Designing a minibinder for the RNA-binding protein KhpA

The target is the RNA-binding protein KhpA from Verrucomicrobiota.

Target sequence: MTQRKVVRSDTLFCIRTMEAELAIQEFLGYVVVQLIKHPEEASVVHEKDGERHLYKIRLHPDDAGRVIGRNGKTIGAIRSLAIASAQRHGIRIDVEIEDAED

Starting binder sequence: DPLPSSGGRIRIADLRDGKGPSRFIARFFAGDPRIFRMFLSVLLLVFKTAKKRSPERARNVRDLFRRIRRILKEDPGFPPESLEIIEEFIKKL

This is the structural model for those sequences.
Amino acid sequence: MTQRKVVRSDTLFCIRTMEAELAIQEFLGYVVVQLIKHPEEASVVHEKDGERHLYKIRLHPDDAGRVIGRNGKTIGAIRSLAIASAQRHGIRIDVEIEDAED
Amino acid sequence: DPLPSSGGRIRIADLRDGKGPSRFIARFFAGDPRIFRMFLSVLLLVFKTAKKRSPERARNVRDLFRRIRRILKEDPGFPPESLEIIEEFIKKL
């Protein structure tokens, strides 16, 4: 059997880094907005420091527990998925929850 | 350079009705069936929680599933398995 290098297929299913960064940020926002009561006080901030990407989910204090979930199960599932998908696209990320300022 | 050294901020209220760029989400997650199943499992968890909170939130999540399914049906570049997987999950909504 001849092993083939599938260059076009990799390019077709791997999006560019800029698009991946936005997709992660918007995915986190889509999920979080469904879980919280105070969306007007919430945001997702993306920070890039060299090769590392940090996504900060800023929440009203009353909403942190809703996103964290029982025993951290909800935020754990969200974080694990985001990290696994980012790694597939060659991006090292982390996800944090912060209290919103003011 | 369209990407500055510092990232950006998305106001979560602007994403409330799930009408963001579904094509980016589909392309980011649906290209690998294993990852896509994890993604849909998270969305299903969110749907069940959203349904407890309001019918509008449940509709928004259900509409996102349908938009992703439509994207997968219309783009042969996605794995056929990804379409099968999302059809399984839509039956649970």

All structures and binding effects described here are computed, and only experiments could confirm them.

1. Problem: In the starting binder, the first reference, loop residue G7 grazes target H46. In helix 3, M38 and F39 rest on target L81, and F39 also on target F27. What do G7I, M38Q and F39R do together? Solution: Predicted binding is far weaker, and the reference stands. I7 gains a backbone hydrogen bond to target H46, but Q38 has no lasting contact and R39 keeps only L81. Polar groups probably suit this hydrophobic patch poorly, though the three effects cannot be separated.

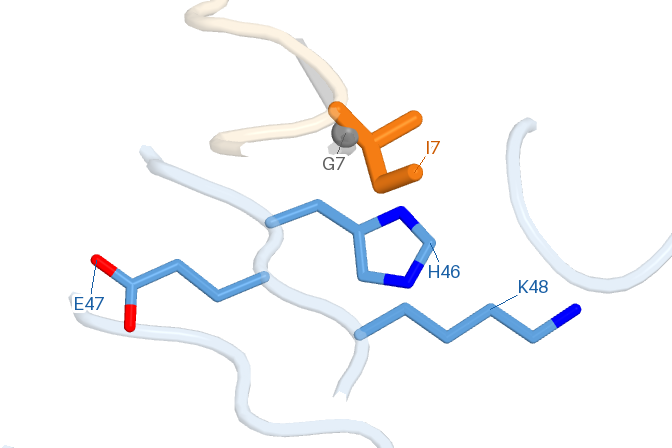
Binder G7I beside target H46, E47 and K48, with the old side chain gray, the new one orange and target residues blue. Here and below, any dashes link polar atoms that lie close in one sampled model; a bond that most other predictions lack is treated as absent in the text.

2. Problem: Binder G77 lies in a loop and has no lasting contact with the target. Does G77S matter? Solution: Predicted binding is about the same, so the replacement is not kept. Serine adds a hydroxyl group but finds no regular partner on the target.

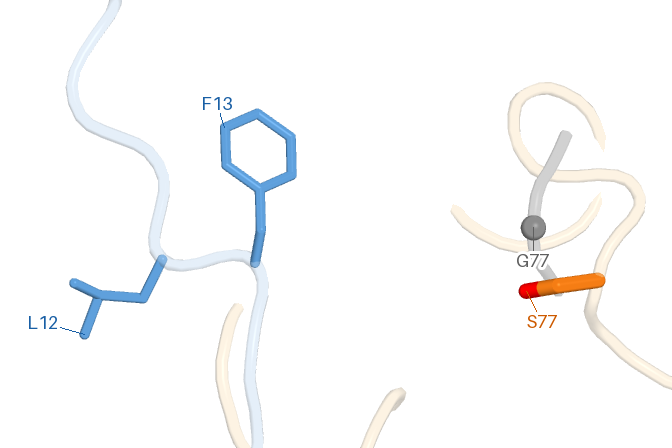
Binder G77S with target L12 and F13.

3. Problem: Binder L3, in the opening loop, also lacks a regular target partner. What follows from L3S? Solution: The modelled interface is neither better nor worse, and L3 stays. S3 is just as unengaged, suggesting that a hydrophobic side chain adds little here. Elsewhere, binder S22 gains a hydrogen bond to target E26 without evident benefit.

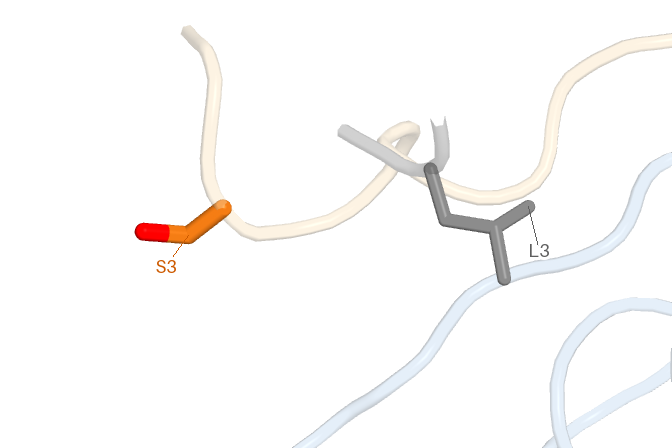
Binder L3S, with the old binder laid onto the new pose and no target residue near enough to draw.

4. Problem: Binder F24, in helix 2, leans on target L22. How does F24I fare alongside L3V in the unengaged loop? Solution: The pair is predicted to boost binding, and this design becomes the reference. Binder I24 sits against target A23, while V3 remains free. A compact aliphatic group may fit the target helix better than a ring, although neither replacement is tested alone.

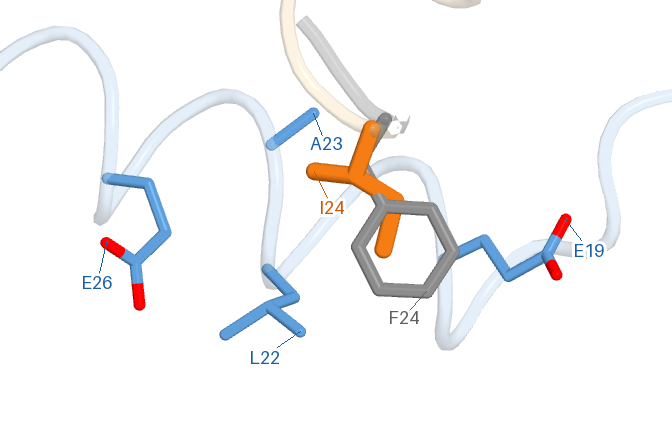
Binder F24I with target E19, L22, A23 and E26.

5. Problem: Binder R16, in helix 1, touches target V33 and forms a salt bridge with target E40. What is the effect of R16L? Solution: By the model, the design is about as likely to bind, and R16 stays. Leucine gives up the salt bridge but lies against target V33 and P39. Nonpolar contact plausibly makes up for the lost charge pair.

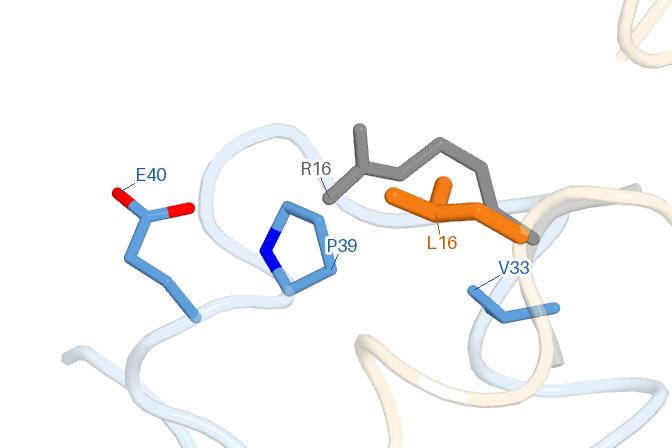
Binder R16L with target V33, P39 and E40.

6. Problem: Binder I12, in helix 1, nestles among target G29, V32, V33, A42, S43 and V44, with a backbone hydrogen bond to A42. What does I12L do? Solution: Predicted binding is stronger, and the reference now carries L12. Leucine keeps the hydrogen bond and most neighbors, exchanging target V44 for P39, while binder L45 picks up target T74. Since the two side chains are isomers, the gain probably reflects a better match of shape.

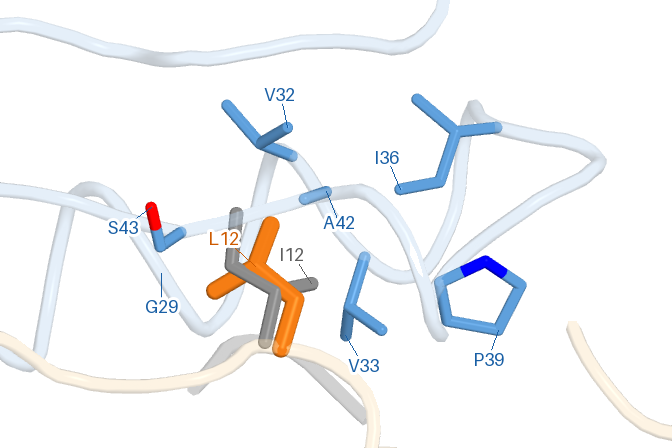
Binder I12L among target G29, V32, V33, I36, P39, A42 and S43.

7. Problem: Binder M38, in helix 3, rests on target L81. How does the complex respond to M38R? Solution: Its predicted stability hardly moves, and M38 is retained. Arginine trades that contact for a hydrogen bond to target S80. The position seems to lie at the rim of the hydrophobic patch, where a long polar side chain can find another partner.

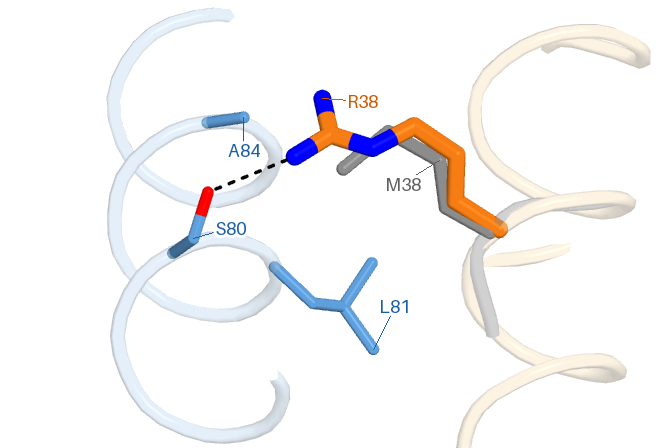
Binder M38R with target S80, L81 and A84.

8. Problem: Binder loop residue G18 brushes target Y30 and Q34, and R27 in helix 2 touches target L12. R53 in helix 3 hydrogen-bonds to the target L35 backbone, near the like-charged target R66. What comes of G18Y, R27V and R53L? Solution: The modelled interface deteriorates, so none is kept. Y18 only skims the target, V27 loses contact, and L53 meets target L35, K37 and R66 without the hydrogen bond. The lost interactions may outweigh any relief of charge repulsion.

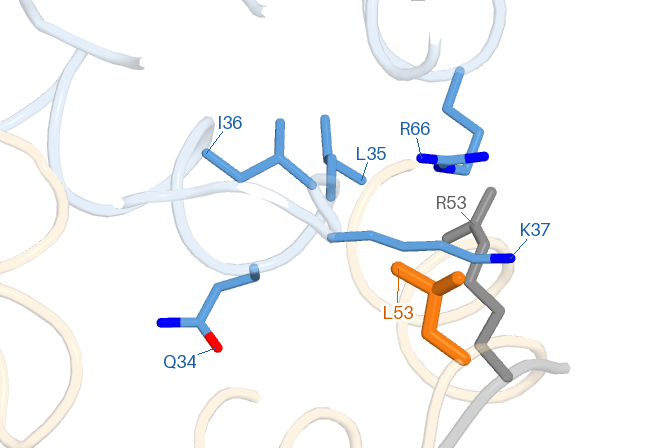
Binder R53L with target Q34, L35, I36, K37 and R66.

9. Problem: In the reference, binder I24 in helix 2 contacts target E19, L22 and A23. Does I24L make a difference? Solution: Predicted binding holds level, and isoleucine stays. Leucine reaches the same residues, which suggests that this site accepts either branching pattern at this size.

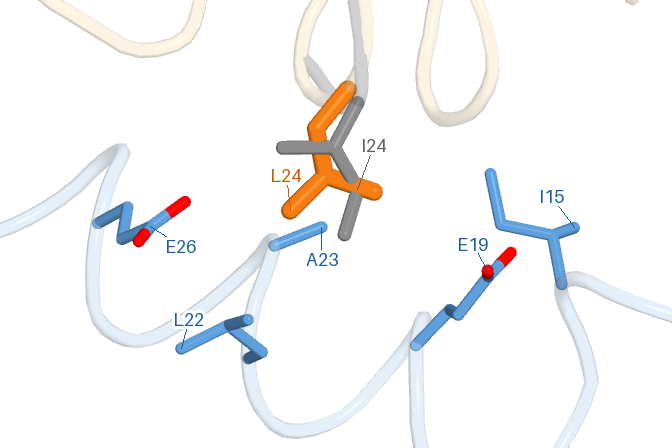
Binder I24L with target I15, E19, L22, A23 and E26.

10. Problem: Binder V3 is free, while F28 in helix 2 touches target I15, A20, A23, I24, S85 and H89. Binder R53 hydrogen-bonds to target L35 near R66. What do V3D, F28L and R53E yield? Solution: There is no clear change in predicted binding, and the reference stands. D3 stays free, and E53 forms a salt bridge with target R66 but loses the hydrogen bond. L28 lets go of target H89 and hydrogen-bonds through its backbone to S85. Gains and losses may cancel.

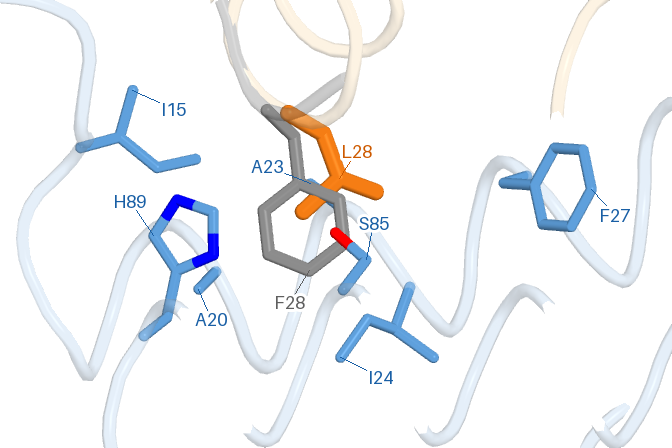
Binder F28L among target I15, A20, A23, I24, F27, S85 and H89.

11. Problem: Binder R27 in helix 2 lies against target L12, and L43 in helix 3 just reaches target V31. What happens with R27K and L43A? Solution: They are predicted to destabilize the complex and are dropped. K27 shifts to target I15, A43 is out of contact, and binder N60 loses its hydrogen bond to target Q34. The altered contacts at 27 or reduced bulk in helix 3 could be responsible.

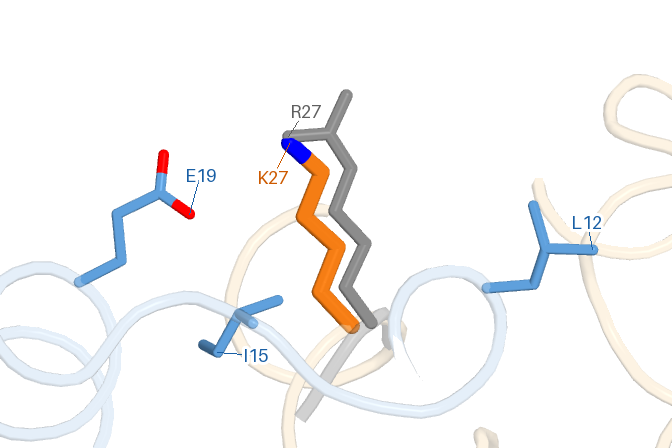
Binder R27K with target L12, I15 and E19.

12. Problem: In helix 2, binder I24 meets target E19, L22 and A23, and F29 meets target F27, L81 and S85. How do I24V and F29L fare? Solution: This design is less likely to bind, by the model, and is set aside. V24 retains only target A23 and L29 only F27, while binder F39 loses F27. Both side chains shrink, so they probably cover the target helices less fully, though the share of each is unknown.

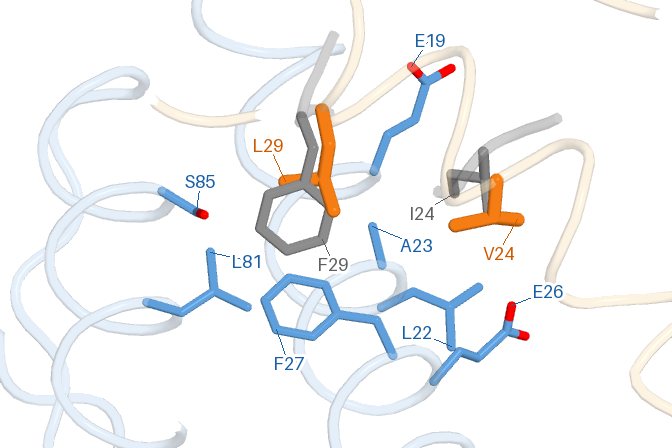
Binder F29L and I24V with target E19, L22, A23, F27, L81 and S85.

13. Problem: In the present reference, binder loop residue G77 lightly touches target D10. What does G77S do in this setting? Solution: Predicted binding is again essentially unchanged, and glycine stays. S77 makes no persistent contact, as in design 2, so this position appears peripheral to the interface.

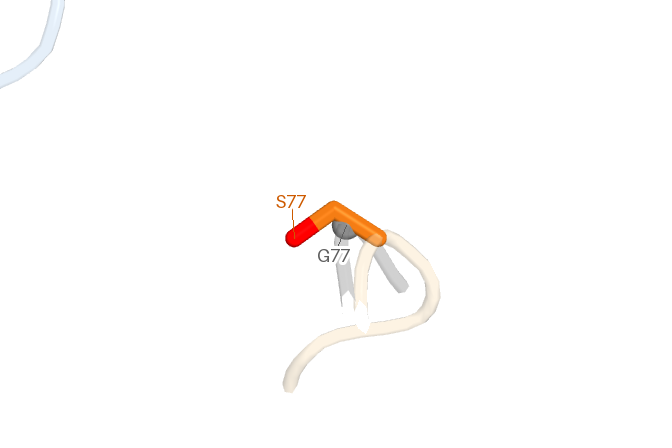
Binder G77S, with no target residue near enough to draw.

14. Problem: Binder loop residue G31 has no regular partner, and R53 hydrogen-bonds to the target L35 backbone near target R66. What results from G31N with R53Q? Solution: The modelled interface is about as good as before, and neither is adopted. N31 grazes target R88, while Q53 keeps the hydrogen bond without the positive charge. Together with design 10, this suggests that repulsion from R66 costs little.

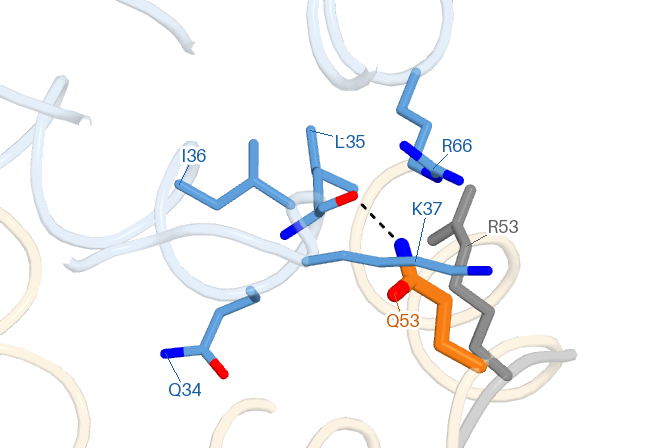
Binder R53Q with target Q34, L35, I36, K37 and R66.

15. Problem: Binder R57, in helix 4, lies against target Q34 and hydrogen-bonds to the backbone of target V33, Q34 and I36. What does R57K change? Solution: Predicted stability is much the same, so R57 remains. Lysine still touches Q34 and bonds to V33 and I36. Either long, positively charged donor seems to suit these backbone carbonyls at the end of a target helix.

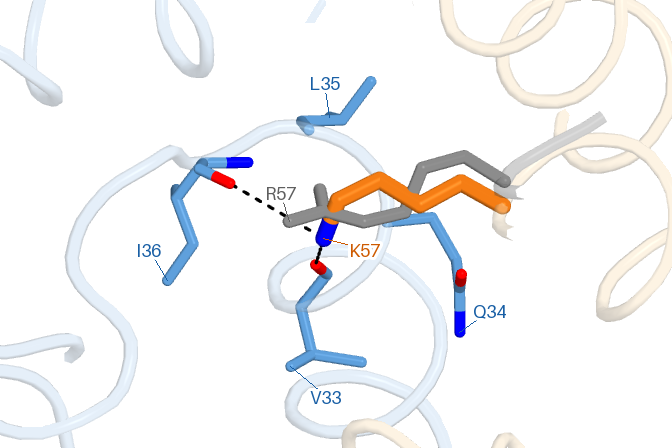
Binder R57K with target V33, Q34, L35 and I36.

16. Problem: Binder loop residue P21 rests on target E26, and T49 in helix 3 on target L35. What is the effect of P21A and T49S? Solution: The model finds binding about equally likely, and the reference is retained. A21 still meets E26, but S49 scarcely reaches L35. New contacts elsewhere, such as binder I25 with target F27, may offset the loss.

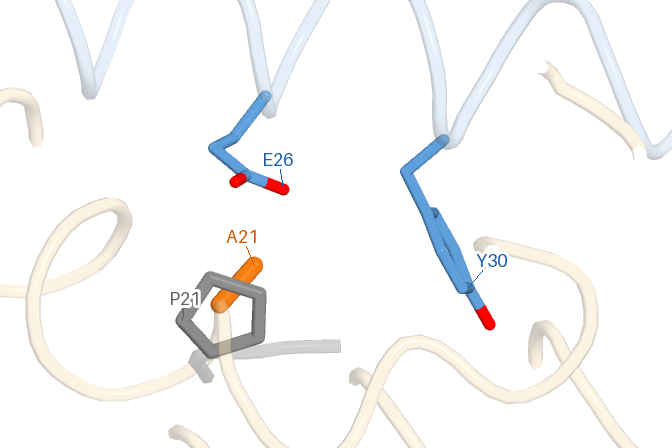
Binder P21A with target E26 and Y30.

17. Problem: Binder R16 touches target P39 and pairs with E40, F28 spans target residues including A23, I24, S85 and H89, and T49 meets target L35. How do R16L, F28L and T49I, in helices 1, 2 and 3, perform together? Solution: The modelled interface improves, and all three enter the reference. L16 covers target V33 and P39, L28 touches target A23 and I24 and hydrogen-bonds through its backbone to S85, and I49 lies on L35. Isoleucine plausibly suits that leucine better than threonine does. However, T49I is never tested alone, so the gain belongs to the combination, even though the other two appeared in neutral designs.

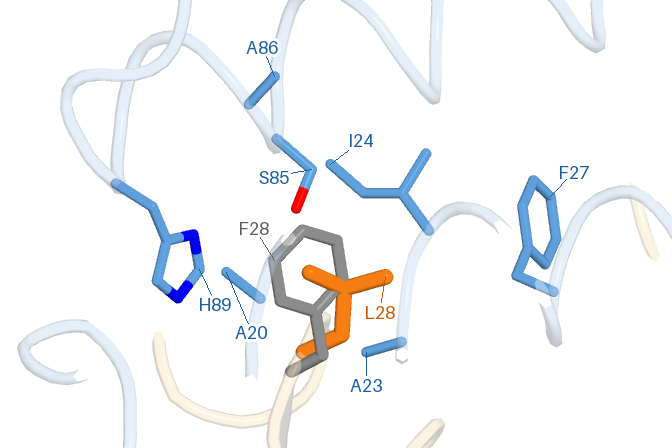
Binder F28L among target A20, A23, I24, F27, S85, A86 and H89.

18. Problem: Binder strand residue R9 hydrogen-bonds to target S43 and touches V45. Binder L12 fills the site around target V32, V33 and A42, and R57 bonds to the backbone of target V33 and I36. What do R9T, L12A and R57P bring? Solution: They are predicted to diminish binding and are not carried forward. T9 keeps only V45, A12 only V33 and A42, and P57 touches target Q34 without the hydrogen bonds. An underfilled site, lost polar contacts and proline's strain on helix 4 could all contribute.

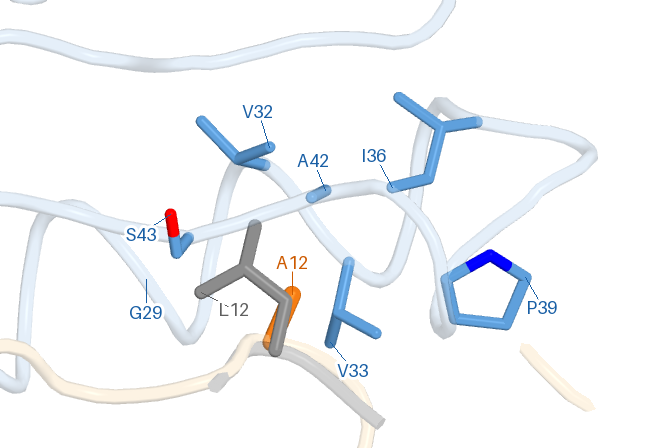
Binder L12A among target G29, V32, V33, I36, P39, A42 and S43.

19. Problem: Binder M38, in helix 3, now touches both L81 and A84 of the target. How does M38R fare here? Solution: Predicted binding is neither stronger nor weaker, and methionine stays. As in design 7, arginine hydrogen-bonds to target S80, apparently an even exchange for the nonpolar contacts.

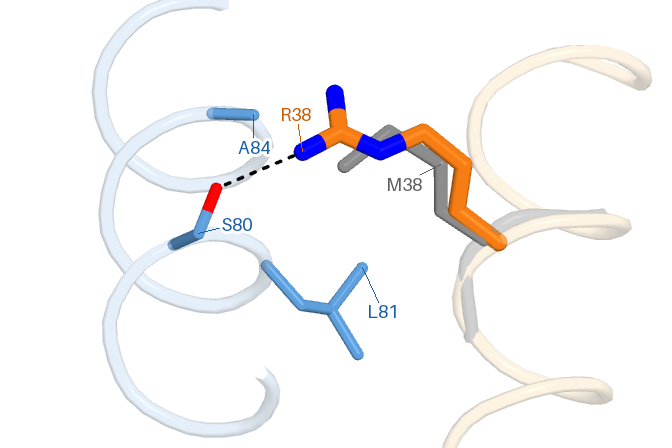
Binder M38R with target S80, L81 and A84.

The best overall is design 17, which carries L3V, I12L, R16L, F24I, F28L and T49I. Its predicted binding is far stronger than that of the starting binder, and its interface is modelled with confidence.

Final binder sequence: DPVPSSGGRIRLADLLDGKGPSRIIARLFAGDPRIFRMFLSVLLLVFKIAKKRSPERARNVRDLFRRIRRILKEDPGFPPESLEIIEEFIKKL

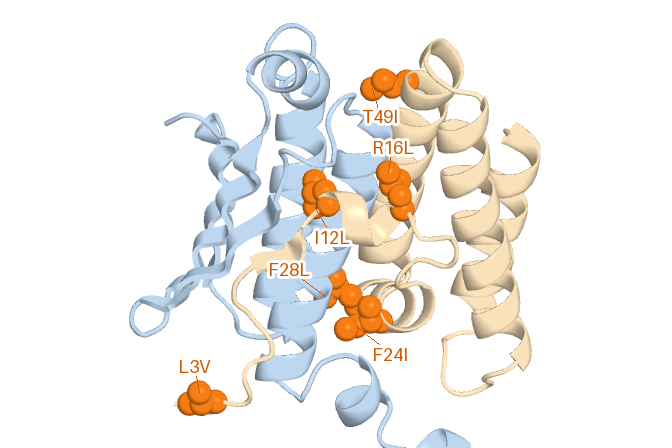
The final complex, with the target pale blue, the binder pale orange and side chains that differ from the start as orange spheres.

The predictions favor a binder that pairs its backbone with the target's strand and covers the neighboring helices with hydrophobic side chains. Binder G8, I10 and L12 make backbone hydrogen bonds to target H46, V44 and A42, respectively. Leucine is preferred to isoleucine at binder position 12, the only gain traced to a single replacement. Binder position 24 takes isoleucine or leucine against target L22 and A23, and binder L16, L28 and I49 are favored as a set. Binder F29 and F39 lay aromatic rings on target F27 and L81, while arginine or lysine at binder position 57 supplies hydrogen bonds to the target backbone.

The model allows some latitude at binder positions 3 and 77, and accepts arginine at 38. The apparent things to avoid are making binder positions 38 and 39 both polar, shrinking 24 and 29 together, and combining a small residue at 12 with proline at 57. Both designs that replace binder R27, which pairs with target E19 in the final complex, also have weaker predicted binding. Each of these warnings comes from combined replacements, so none fixes the blame on one residue.